# Reading an antibody interface on an HxlR family transcriptional regulator

The binder in this tutorial, an antibody Fv, covers a largely helical surface of a bacterial HxlR family transcriptional regulator. Charged and polar side chains mix with hydrophobic ones there, and neighbouring strands and loops complete the site.

Target sequence: MKRMPTSCPAEITLHVIGERWKVVIPWFLLQKTMRFSDLLHSMNGITQKMLTQQLKELERDRIVHRTVYPQVPPKVEYSLTPLGRSLEPIVEAMHRWGD

Starting design: VH: EVQLVESGGGLVQPGGSLRLSCAASGFTFSNYAMNWVRQAPGKGLEWVGEIENSLSKYTTHYAESVKGRFTISRDDSKNSLYLQMNSLKTEDTAVYYCARLSDYDELIYGTGSEPPPWGQGTTVTVSS VL: DIVMTQTPLSLSVTPGQPASISCKSSQSLQFGRDATFLNWVLQKPGQSPQRLIYEVSNRDSGVPDRFSGSGSGTDFTLKISRVEAEDVGVYYCMQELIGRTFGQGTKLEIK

The two are predicted to dock like this:
């Protein structure tokens, strides 16, 4: 991942998780690997369209890994990459502050 | 062949009620959100509302112009979408289309390159 | 509600000439970092509507490459590089960020 020029390194972090759902999704995935429906049911106020877009962006940023199992019917699961897991201290701190 | 067929249109008096149906075939109906869109004579398209699939617990959304008067429901076992219209007004006169406006599902991740289907419409006329 | 405003409302074009249709939304249609929920829909005479373009610029299967979409935020454009007789009909922009709202439509006719 190429580093963007910034005034503060925290801007790199905000580029990745500076949106509402970009923190919430990793928080749930820190708990376990989940299917799309598991994530959808765990989050209030997100639509299927919104969740799809958020997962695409997290996957492109290498935070989330999408695994497709070639079975009948096909099974799709989402998990955190090692990079995604490295966000744990930040995500947990945000969660605690909001409590 | 992917197909949506509306029925139940007709003439109704103001204040009356009417129920529209839409029969789907050629795709896995239960995977998709379904929509009603209407078009008044000589006018443009107006979105009426949406019902999501079971993953979203069949949540419904409505245009402000019909909220409280119209109810969308579905029966996935019959591949059918319904529109219950109550307290009808003359301005509800239109052709009503059933449409699959979204192509998102668990396996189709940003790949909706083919146009989602629309039905041919059913005509509702509200007049005295 | 998000208001969608199209200009022009009517367009008469000589075959082979370009056409351009503008669509403006009352608020940004961007969601997330990379998505903008703006679609273009065509209703040919006597037919049901059908989508042409999704997410600003992506052509649906079977849509000729003379159709192109562009724009961002609140300002969007549909262009037809060379209008053909089969292109007649009414073109709508539609947002799908919050519910769905169509523009008023732009009727395209051949001169």
């Amino acid at each position: 991942m190429k580093r963007m020029p910034t005034s503060c390194p925290a801007e790199i972090t905000l580029h990745v998780i500076g949106e509402r759902w970009k923190v919430v999704i990793p928080w749930f995935l820190l708990q376990k690997t989940m299917r799309f429906s598991d994530l959808l049911h765990s989050m209030n106020g997100i639509t299927q369209k919104m969740l799809t877009q958020q997962l695409k962006e997290l996957e492109r940023d290498r935070i989330v890994h999408r695994t497709v199992y070639p079975q009948v019917p096909p099974k799709v699961e989402y998990s955190l990459t090692p990079l995604g897991r490295s966000l744990e201290p930040i995500v947990e701190a945000m969660h605690r502050w909001g409590d | 062949e992917v197909q949506l067929v509306e029925s139940g249109g007709g003439l109704v008096q103001p204040g009356g009620s009417l129920r529209l149906s839409c029969a789907a075939s050629g795709f896995t109906f239960s995977n998709y959100a379904m929509n009603w869109v209407r078009q008044a004579p000589g006018k443009g398209l107006e979105w009426v509302g949406e019902i999501e699939n079971s993953l979203s617990k069949y949540t419904t959304h409505y245009a402000e112009s019909v909220k409280g008067r119209f109810t969308i429901s579905r029966d996935d076992s019959k591949n059918s979408l319904y529109l219950q219209m109550n307290s009808l007004k003359t301005e509800d006169t239109a052709v009503y289309y059933c449409a699959r406006l979204s192509d998102y599902d668990e396996l189709i991740y940003g790949t909706g390159s083919e146009p989602p289907p629309w039905g041919q419409g059913t005509t509702v006329t509200v007049s005295s | 509600d998000i208001v969608m405003t199209q200009t022009p409302l009517s367009l008469s074009v000589t075959p082979g000439q370009p056409a351009s249709i503008s669509c403006k939304s009352s608020q940004s249609l961007q969601f997330g970092r990379d998505a903008t929920f703006l679609n273009w829909v065509l209703q040919k005479p006597g037919q049901s509507p059908q989508r042409l373009i999704y997410e600003v610029s992506n052509r649906d299967s079977g849509v000729p490459d003379r159709f192109s979409g562009s724009g961002s935020g609140t300002d969007f454009t549909l262009k037809i590089s060379r209008v053909e007789a089969e292109d007649v009909g009414v073109y709508y922009c539609m947002q799908e960020l919050i519910g769905r709202t169509f523009g008023q439509g732009t009727k395209l006719e051949i001169k």

Every structure and binding outcome here is computed, and none is measured. Binder residues carry H: for the heavy chain or L: for the light chain, while unprefixed residues belong to the target. Numbering runs sequentially along each chain instead of following an antibody scheme. Each trial modifies the running best, initially the starting design, and is compared with it.

## 1. L:D34W

Does L:D34W leave the predicted affinity intact?

Result: No, predicted affinity drops sharply.

In CDR-L1, L:Asp34 forms a salt bridge with Arg60 and a backbone hydrogen bond to Glu57. With tryptophan, the complex cannot be modelled reliably. Trading a small acid beside an arginine for a bulky neutral ring is a plausible cause.

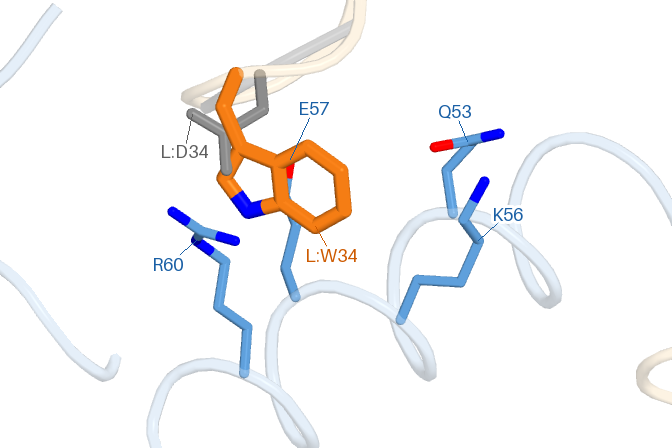
L:D34W near Glu57 and Arg60, with the old side chain gray, the new one orange and target residues blue. Each close-up shows one of several predicted models, with close polar atoms joined by dashes; the text counts only contacts that most of the models share.

## 2. L:G32K

If we swap in L:G32K, is the binder expected to hold onto the target any differently?

Result: Yes, it is predicted to lose much of its hold.

L:Gly32, also in CDR-L1, only grazes Glu19, Gln54 and Glu57. Lysine might seem suited to those acids, but no dependable binding arrangement emerges. The loop may need glycine's small size or backbone freedom.

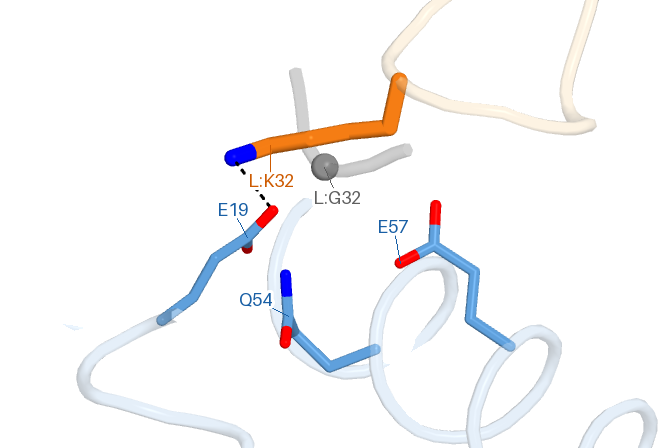
L:G32K beside Glu19, Gln54 and Glu57.

## 3. H:L107Y

In your opinion, does H:L107Y push predicted affinity up or down?

Result: Up, by a large margin. This becomes the running best.

In CDR-H3, H:Leu107 rests on Pro74. With tyrosine the binder repositions, and the new residue lies against Thr52, Leu55, Lys56, Arg66 and Tyr78. Its hydroxyl hydrogen-bonds to Glu59, and its backbone to Arg66. A broad ring with a polar tip appears well suited to this mixed patch.

H:Tyr109, which covered much of the patch before, moves aside. H:Leu55 now meets Gln48 and H:Ile108 meets Phe36 and Gln48, while H:Glu106 loses contacts including its Arg35 salt bridge.

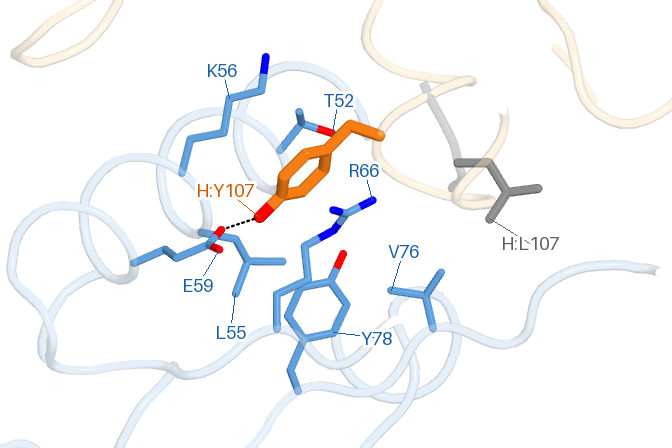
H:L107Y among Thr52, Leu55, Lys56, Glu59, Arg66 and Tyr78.

## 4. H:L55G, L:F31Y and L:L97F

Would H:L55G, L:F31Y and L:L97F together be a step backward?

Result: Yes, predicted binding worsens greatly.

Beforehand, H:Leu55 in CDR-H2 leans on Gln48, L:Phe31 covers Lys49, Met50 and Gln53, and the backbone of L:Leu97 in CDR-L3 hydrogen-bonds to Lys49. The variant has no trustworthy placement on the target. Lost packing or crowding near Lys49 could be responsible, but no substitution can be singled out.

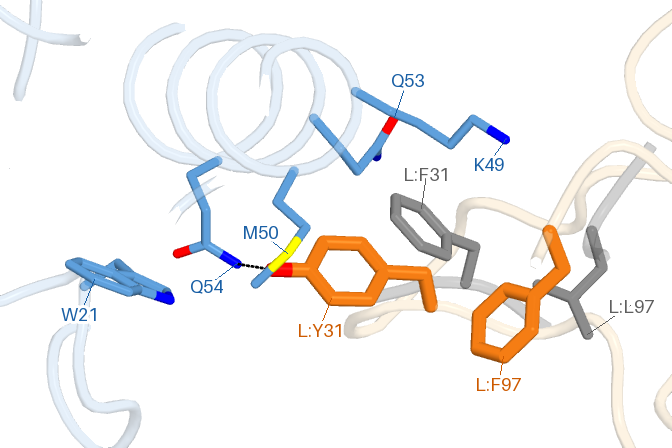
L:F31Y and L:L97F near Lys49, Met50 and Gln53.

## 5. H:L55P and H:Y109F

What is the expected affinity change for H:L55P with H:Y109F?

Result: A decrease.

The binder shifts, with H:Pro55 meeting Ser37 and Leu40 instead of Gln48, and H:Ser56 losing its hydrogen bond to Gln48. H:Tyr109 brushes Pro74 and Val76, whereas H:Phe109 finds no lasting partner. New contacts, including a hydrogen bond from H:Lys57 to Asn44, apparently fail to offset the losses.

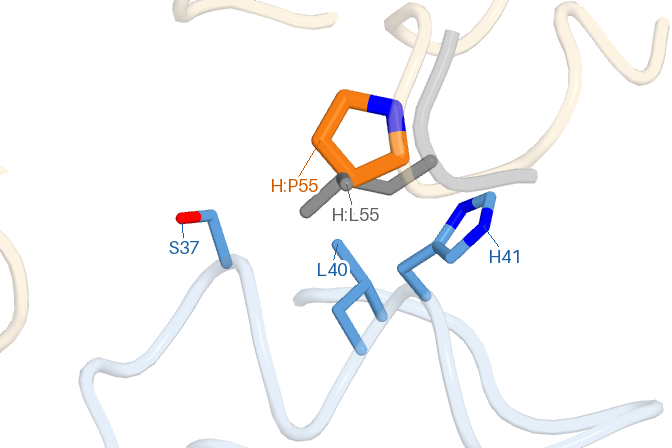
H:L55P near Ser37, Leu40 and His41, with the old binder overlaid on the new pose.

## 6. H:N53D, H:Y107D and H:Y109E

Do H:N53D, H:Y107D and H:Y109E leave the modelled affinity intact?

Result: No, modelled affinity falls steeply.

All these acids find partners as the binder moves. H:Asp53 hydrogen-bonds to His41 in place of Gln48, H:Asp107 leaves the tyrosine's patch for Arg35 and Ser37, and H:Glu109 forms a salt bridge with Arg66. Burying charges means stripping away water, a cost that may help make these bonds a poor exchange for aromatic packing.

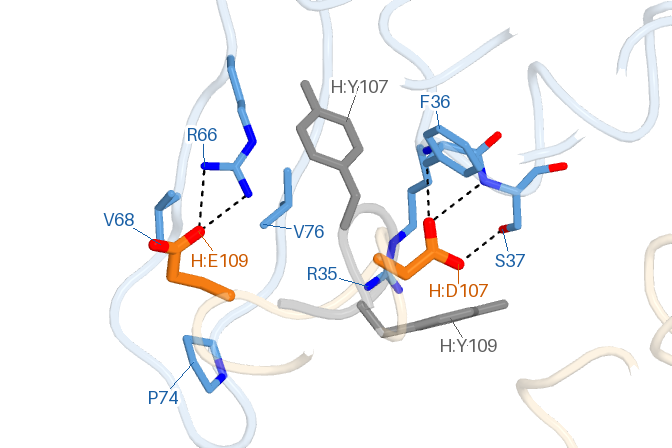
H:Y107D and H:Y109E near Arg35, Ser37, Arg66 and Pro74, with the old binder overlaid on the new pose.

## 7. H:I108Y, L:R33W and L:E55Q

If we swap in H:I108Y, L:R33W and L:E55Q, does the predicted hold change?

Result: Yes, the predicted hold is far weaker.

H:Tyr108 gives up isoleucine's packing against Phe36 and Gln48 and merely skims Arg66. L:Trp33 keeps hydrogen bonds to His15 and Glu57 but cannot replace arginine's salt bridge with Asp61. L:Gln55, in CDR-L2, stays peripheral. The binder also shifts, pulling H:Tyr107 off Thr52, Leu55 and Lys56, so some of the damage may be indirect.

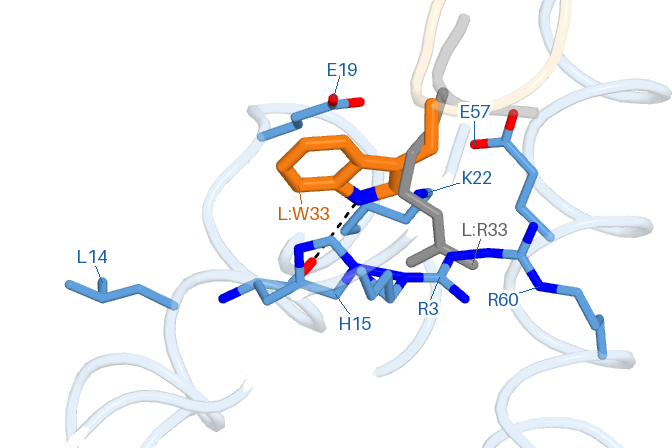
L:R33W near His15, Glu19, Lys22 and Glu57.

## 8. H:L55I, H:Y107L and L:R100Y

Which way do you think H:L55I, H:Y107L and L:R100Y push the computed affinity?

Result: Down.

Back as leucine, H:Leu107 keeps the backbone bond to Arg66 but sits on Pro74 and Val76, with no hydroxyl for Glu59. In the shifted complex, H:Ile55 adds contacts with Ser37 and His41, and L:Tyr100 just reaches Lys49. The loss fits trial 3, although the accompanying substitutions may contribute.

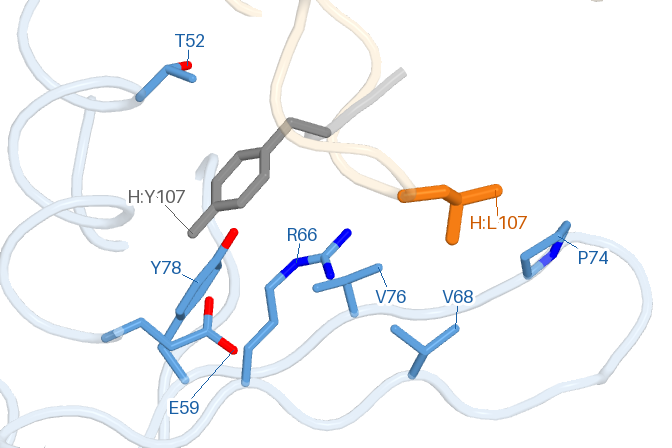
H:Y107L with Glu59, Arg66, Pro74 and Val76.

## 9. H:D105F and H:Y109F

Would H:D105F with H:Y109F be a step backward for this binder?

Result: No, a step forward in predicted binding. Both substitutions join the running best.

Before and after, these CDR-H3 positions make only glancing contact: H:105 with Gln48, and H:109 with Pro74 and Val76. The contacts do not explain the gain. H:Y109F also appears in the losing pair of trial 5, so its own effect is uncertain.

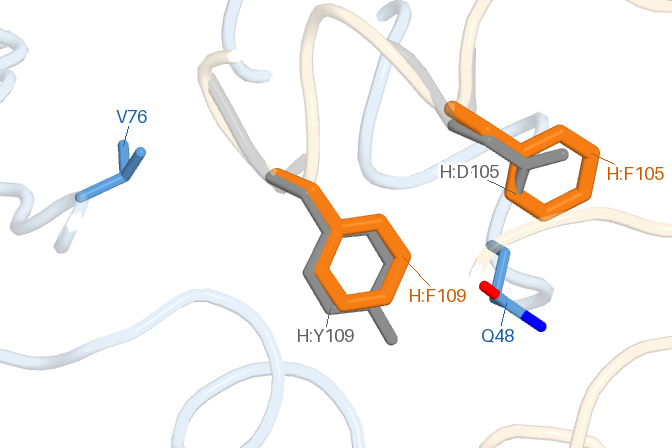
H:D105F and H:Y109F with Gln48 and Val76.

## 10. H:L55I, H:S56G and H:K57R

What affinity change is expected from H:L55I, H:S56G and H:K57R?

Result: A decrease.

Within CDR-H2, H:Ile55 keeps Gln48 and adds Phe36, Ser37 and His41, while H:Arg57 hardly reaches His41. Glycine removes the H:Ser56 hydroxyl that hydrogen-bonds to Gln48. The light chain also loses contacts with Lys49 and Glu57, and together these losses may outweigh the additions.

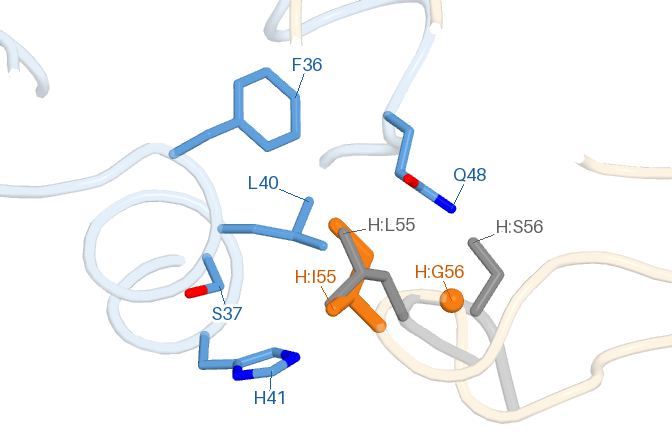
H:L55I and H:S56G near Phe36, Ser37, His41 and Gln48.

## 11. H:Y107I and L:A35S

Do H:Y107I and L:A35S leave the computed affinity intact?

Result: No, computed affinity drops a long way.

L:Ser35 retains alanine's contact with Gln53 and adds a hydrogen bond to it. H:Ile107, however, keeps only Thr52 from the tyrosine's patch. The shorter, branched side chain is the likelier culprit, since it can neither span that surface nor bond to Glu59, though this trial does not isolate it.

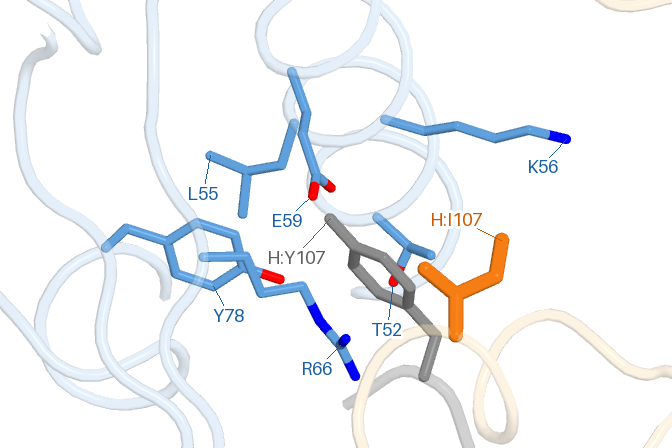
H:Y107I among Thr52, Leu55, Glu59, Arg66 and Tyr78.

## 12. H:L55I

If we swap in H:L55I alone, does the modelled binder hold on any differently?

Result: Yes, it is predicted to hold less well.

Leucine and isoleucine both lie against Gln48, so the contacts offer no explanation. Branching closer to the backbone may suit this loop less well. This substitution could also account for part of the losses in trials 8 and 10.

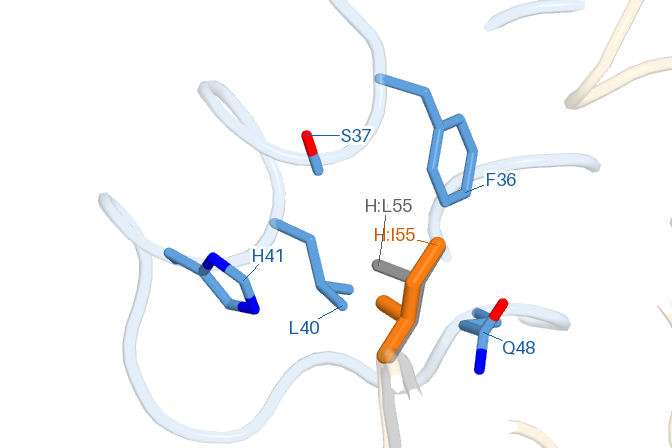
H:L55I near Phe36, Ser37, Leu40, His41 and Gln48.

## 13. H:E106P, H:S113Y and L:R100Y

Would you say H:E106P, H:S113Y and L:R100Y push predicted affinity up or down?

Result: Up. All three carry forward into the running best.

H:Pro106 grazes Arg66 as glutamate did, H:Tyr113 has no stable target contact, and L:Tyr100 comes lightly against Lys49. Elsewhere, H:Thr111 settles on Pro74 and L:Glu96 gains a salt bridge with Lys49, while some other light-chain contacts with Lys49 and Glu57 disappear.

The benefit is probably indirect: proline may stiffen CDR-H3, and removing arginine may make CDR-L3 more welcoming to Lys49. Individual credit remains unknown.

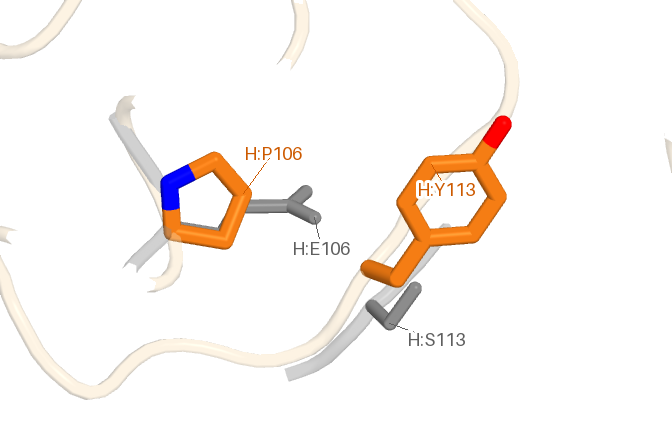
H:E106P and H:S113Y, with no target residue near enough to draw.

## 14. H:N53S, H:Y104S and H:G110Y

Would H:N53S, H:Y104S and H:G110Y set this binder back?

Result: Yes, predicted binding becomes much worse.

H:Ser53 preserves the hydrogen bond to Gln48. H:Tyr104 spans Gln48, Lys49 and Thr52, but serine reaches only Lys49. H:Tyr110 loses glycine's faint contacts around Val68 and Pro74. H:Tyr107 also slips from Thr52 and Leu55, suggesting that redistributing bulk along CDR-H3 disturbs its fit.

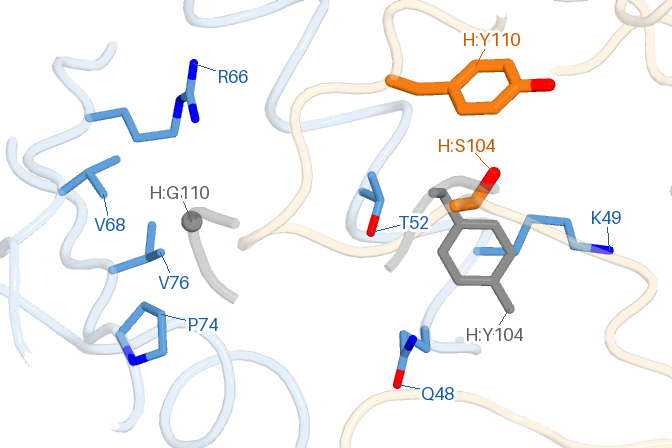
H:Y104S and H:G110Y with Gln48, Lys49, Thr52, Val68 and Pro74.

## 15. H:N53L

What is the expected affinity change for H:N53L?

Result: A large decrease.

The amide of H:Asn53 hydrogen-bonds to Gln48. Leucine is similar in size but cannot make that bond, and it scarcely meets the glutamine. H:Ile108 loses its contact with Gln48 too. As a lone substitution, this is good evidence that a polar partner matters here.

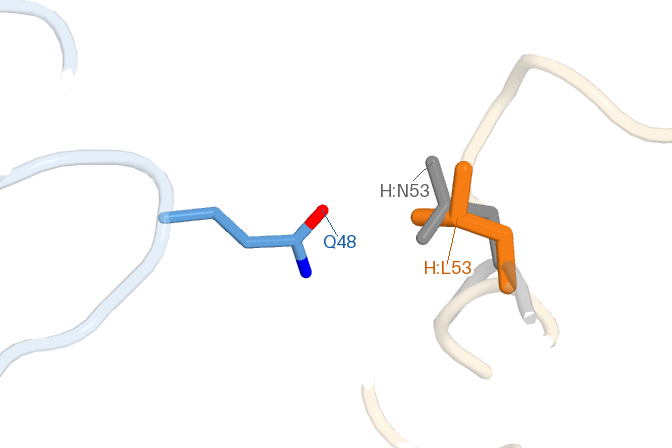
H:N53L beside Gln48.

## 16. H:P106K and L:F37Y

Do H:P106K and L:F37Y leave the predicted affinity intact?

Result: No, predicted affinity drops.

L:Tyr37 keeps phenylalanine's packing against Lys49 and adds a hydrogen bond to Gln53. H:Lys106, like proline, only brushes Arg66. These contacts do not account for the decline, though a looser loop or a positive charge near Arg66 might.

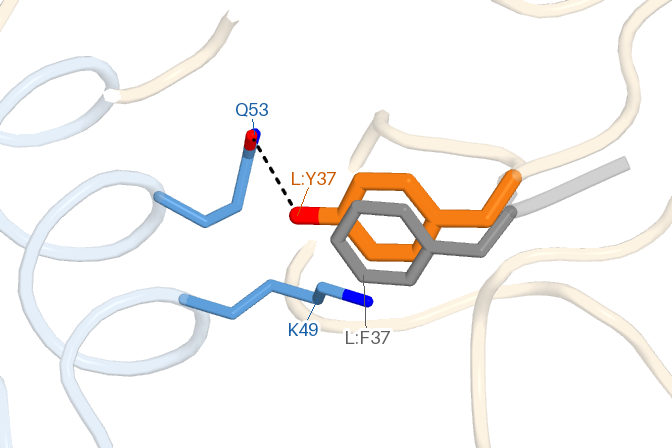
L:F37Y beside Lys49 and Gln53.

## What this target wants from a binder

The overall best design comes from trial 13 and is predicted to bind far better than the start, with a confidently modelled interface. It carries H:D105F, H:E106P, H:L107Y, H:Y109F, H:S113Y and L:R100Y.

Final design: VH: EVQLVESGGGLVQPGGSLRLSCAASGFTFSNYAMNWVRQAPGKGLEWVGEIENSLSKYTTHYAESVKGRFTISRDDSKNSLYLQMNSLKTEDTAVYYCARLSDYFPYIFGTGYEPPPWGQGTTVTVSS VL: DIVMTQTPLSLSVTPGQPASISCKSSQSLQFGRDATFLNWVLQKPGQSPQRLIYEVSNRDSGVPDRFSGSGSGTDFTLKISRVEAEDVGVYYCMQELIGYTFGQGTKLEIK

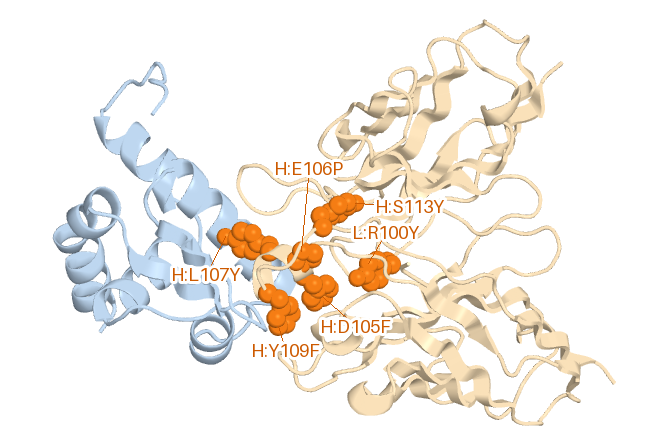
The whole final complex, with the target pale blue, the binder pale orange and side chains that differ from the start as orange spheres.

Most clearly, the predictions favor tyrosine at H:107, with its ring against Thr52, Leu55, Lys56, Arg66 and Tyr78 and its hydroxyl bonded to Glu59. Around Gln48, they favor hydrogen bonds from H:Asn53 and H:Ser56, supported by packing from H:Leu55, H:Tyr104 and H:Ile108.

On the light chain, the favored design pairs opposite charges: L:Arg33 with Asp61, L:Asp34 with Arg60, and L:Glu96 with Lys49. L:Phe31 and L:Phe37 supply aromatic packing, and L:Gly32 stays small.

The predictions discourage replacing H:Tyr107, putting leucine at H:53 or isoleucine at H:55, and adding large side chains at L:32 or L:34. Grouped substitutions at the edge of the interface can help with little direct contact, whereas a new hydrogen bond or salt bridge is no guarantee of better predicted binding, especially when established contacts are lost.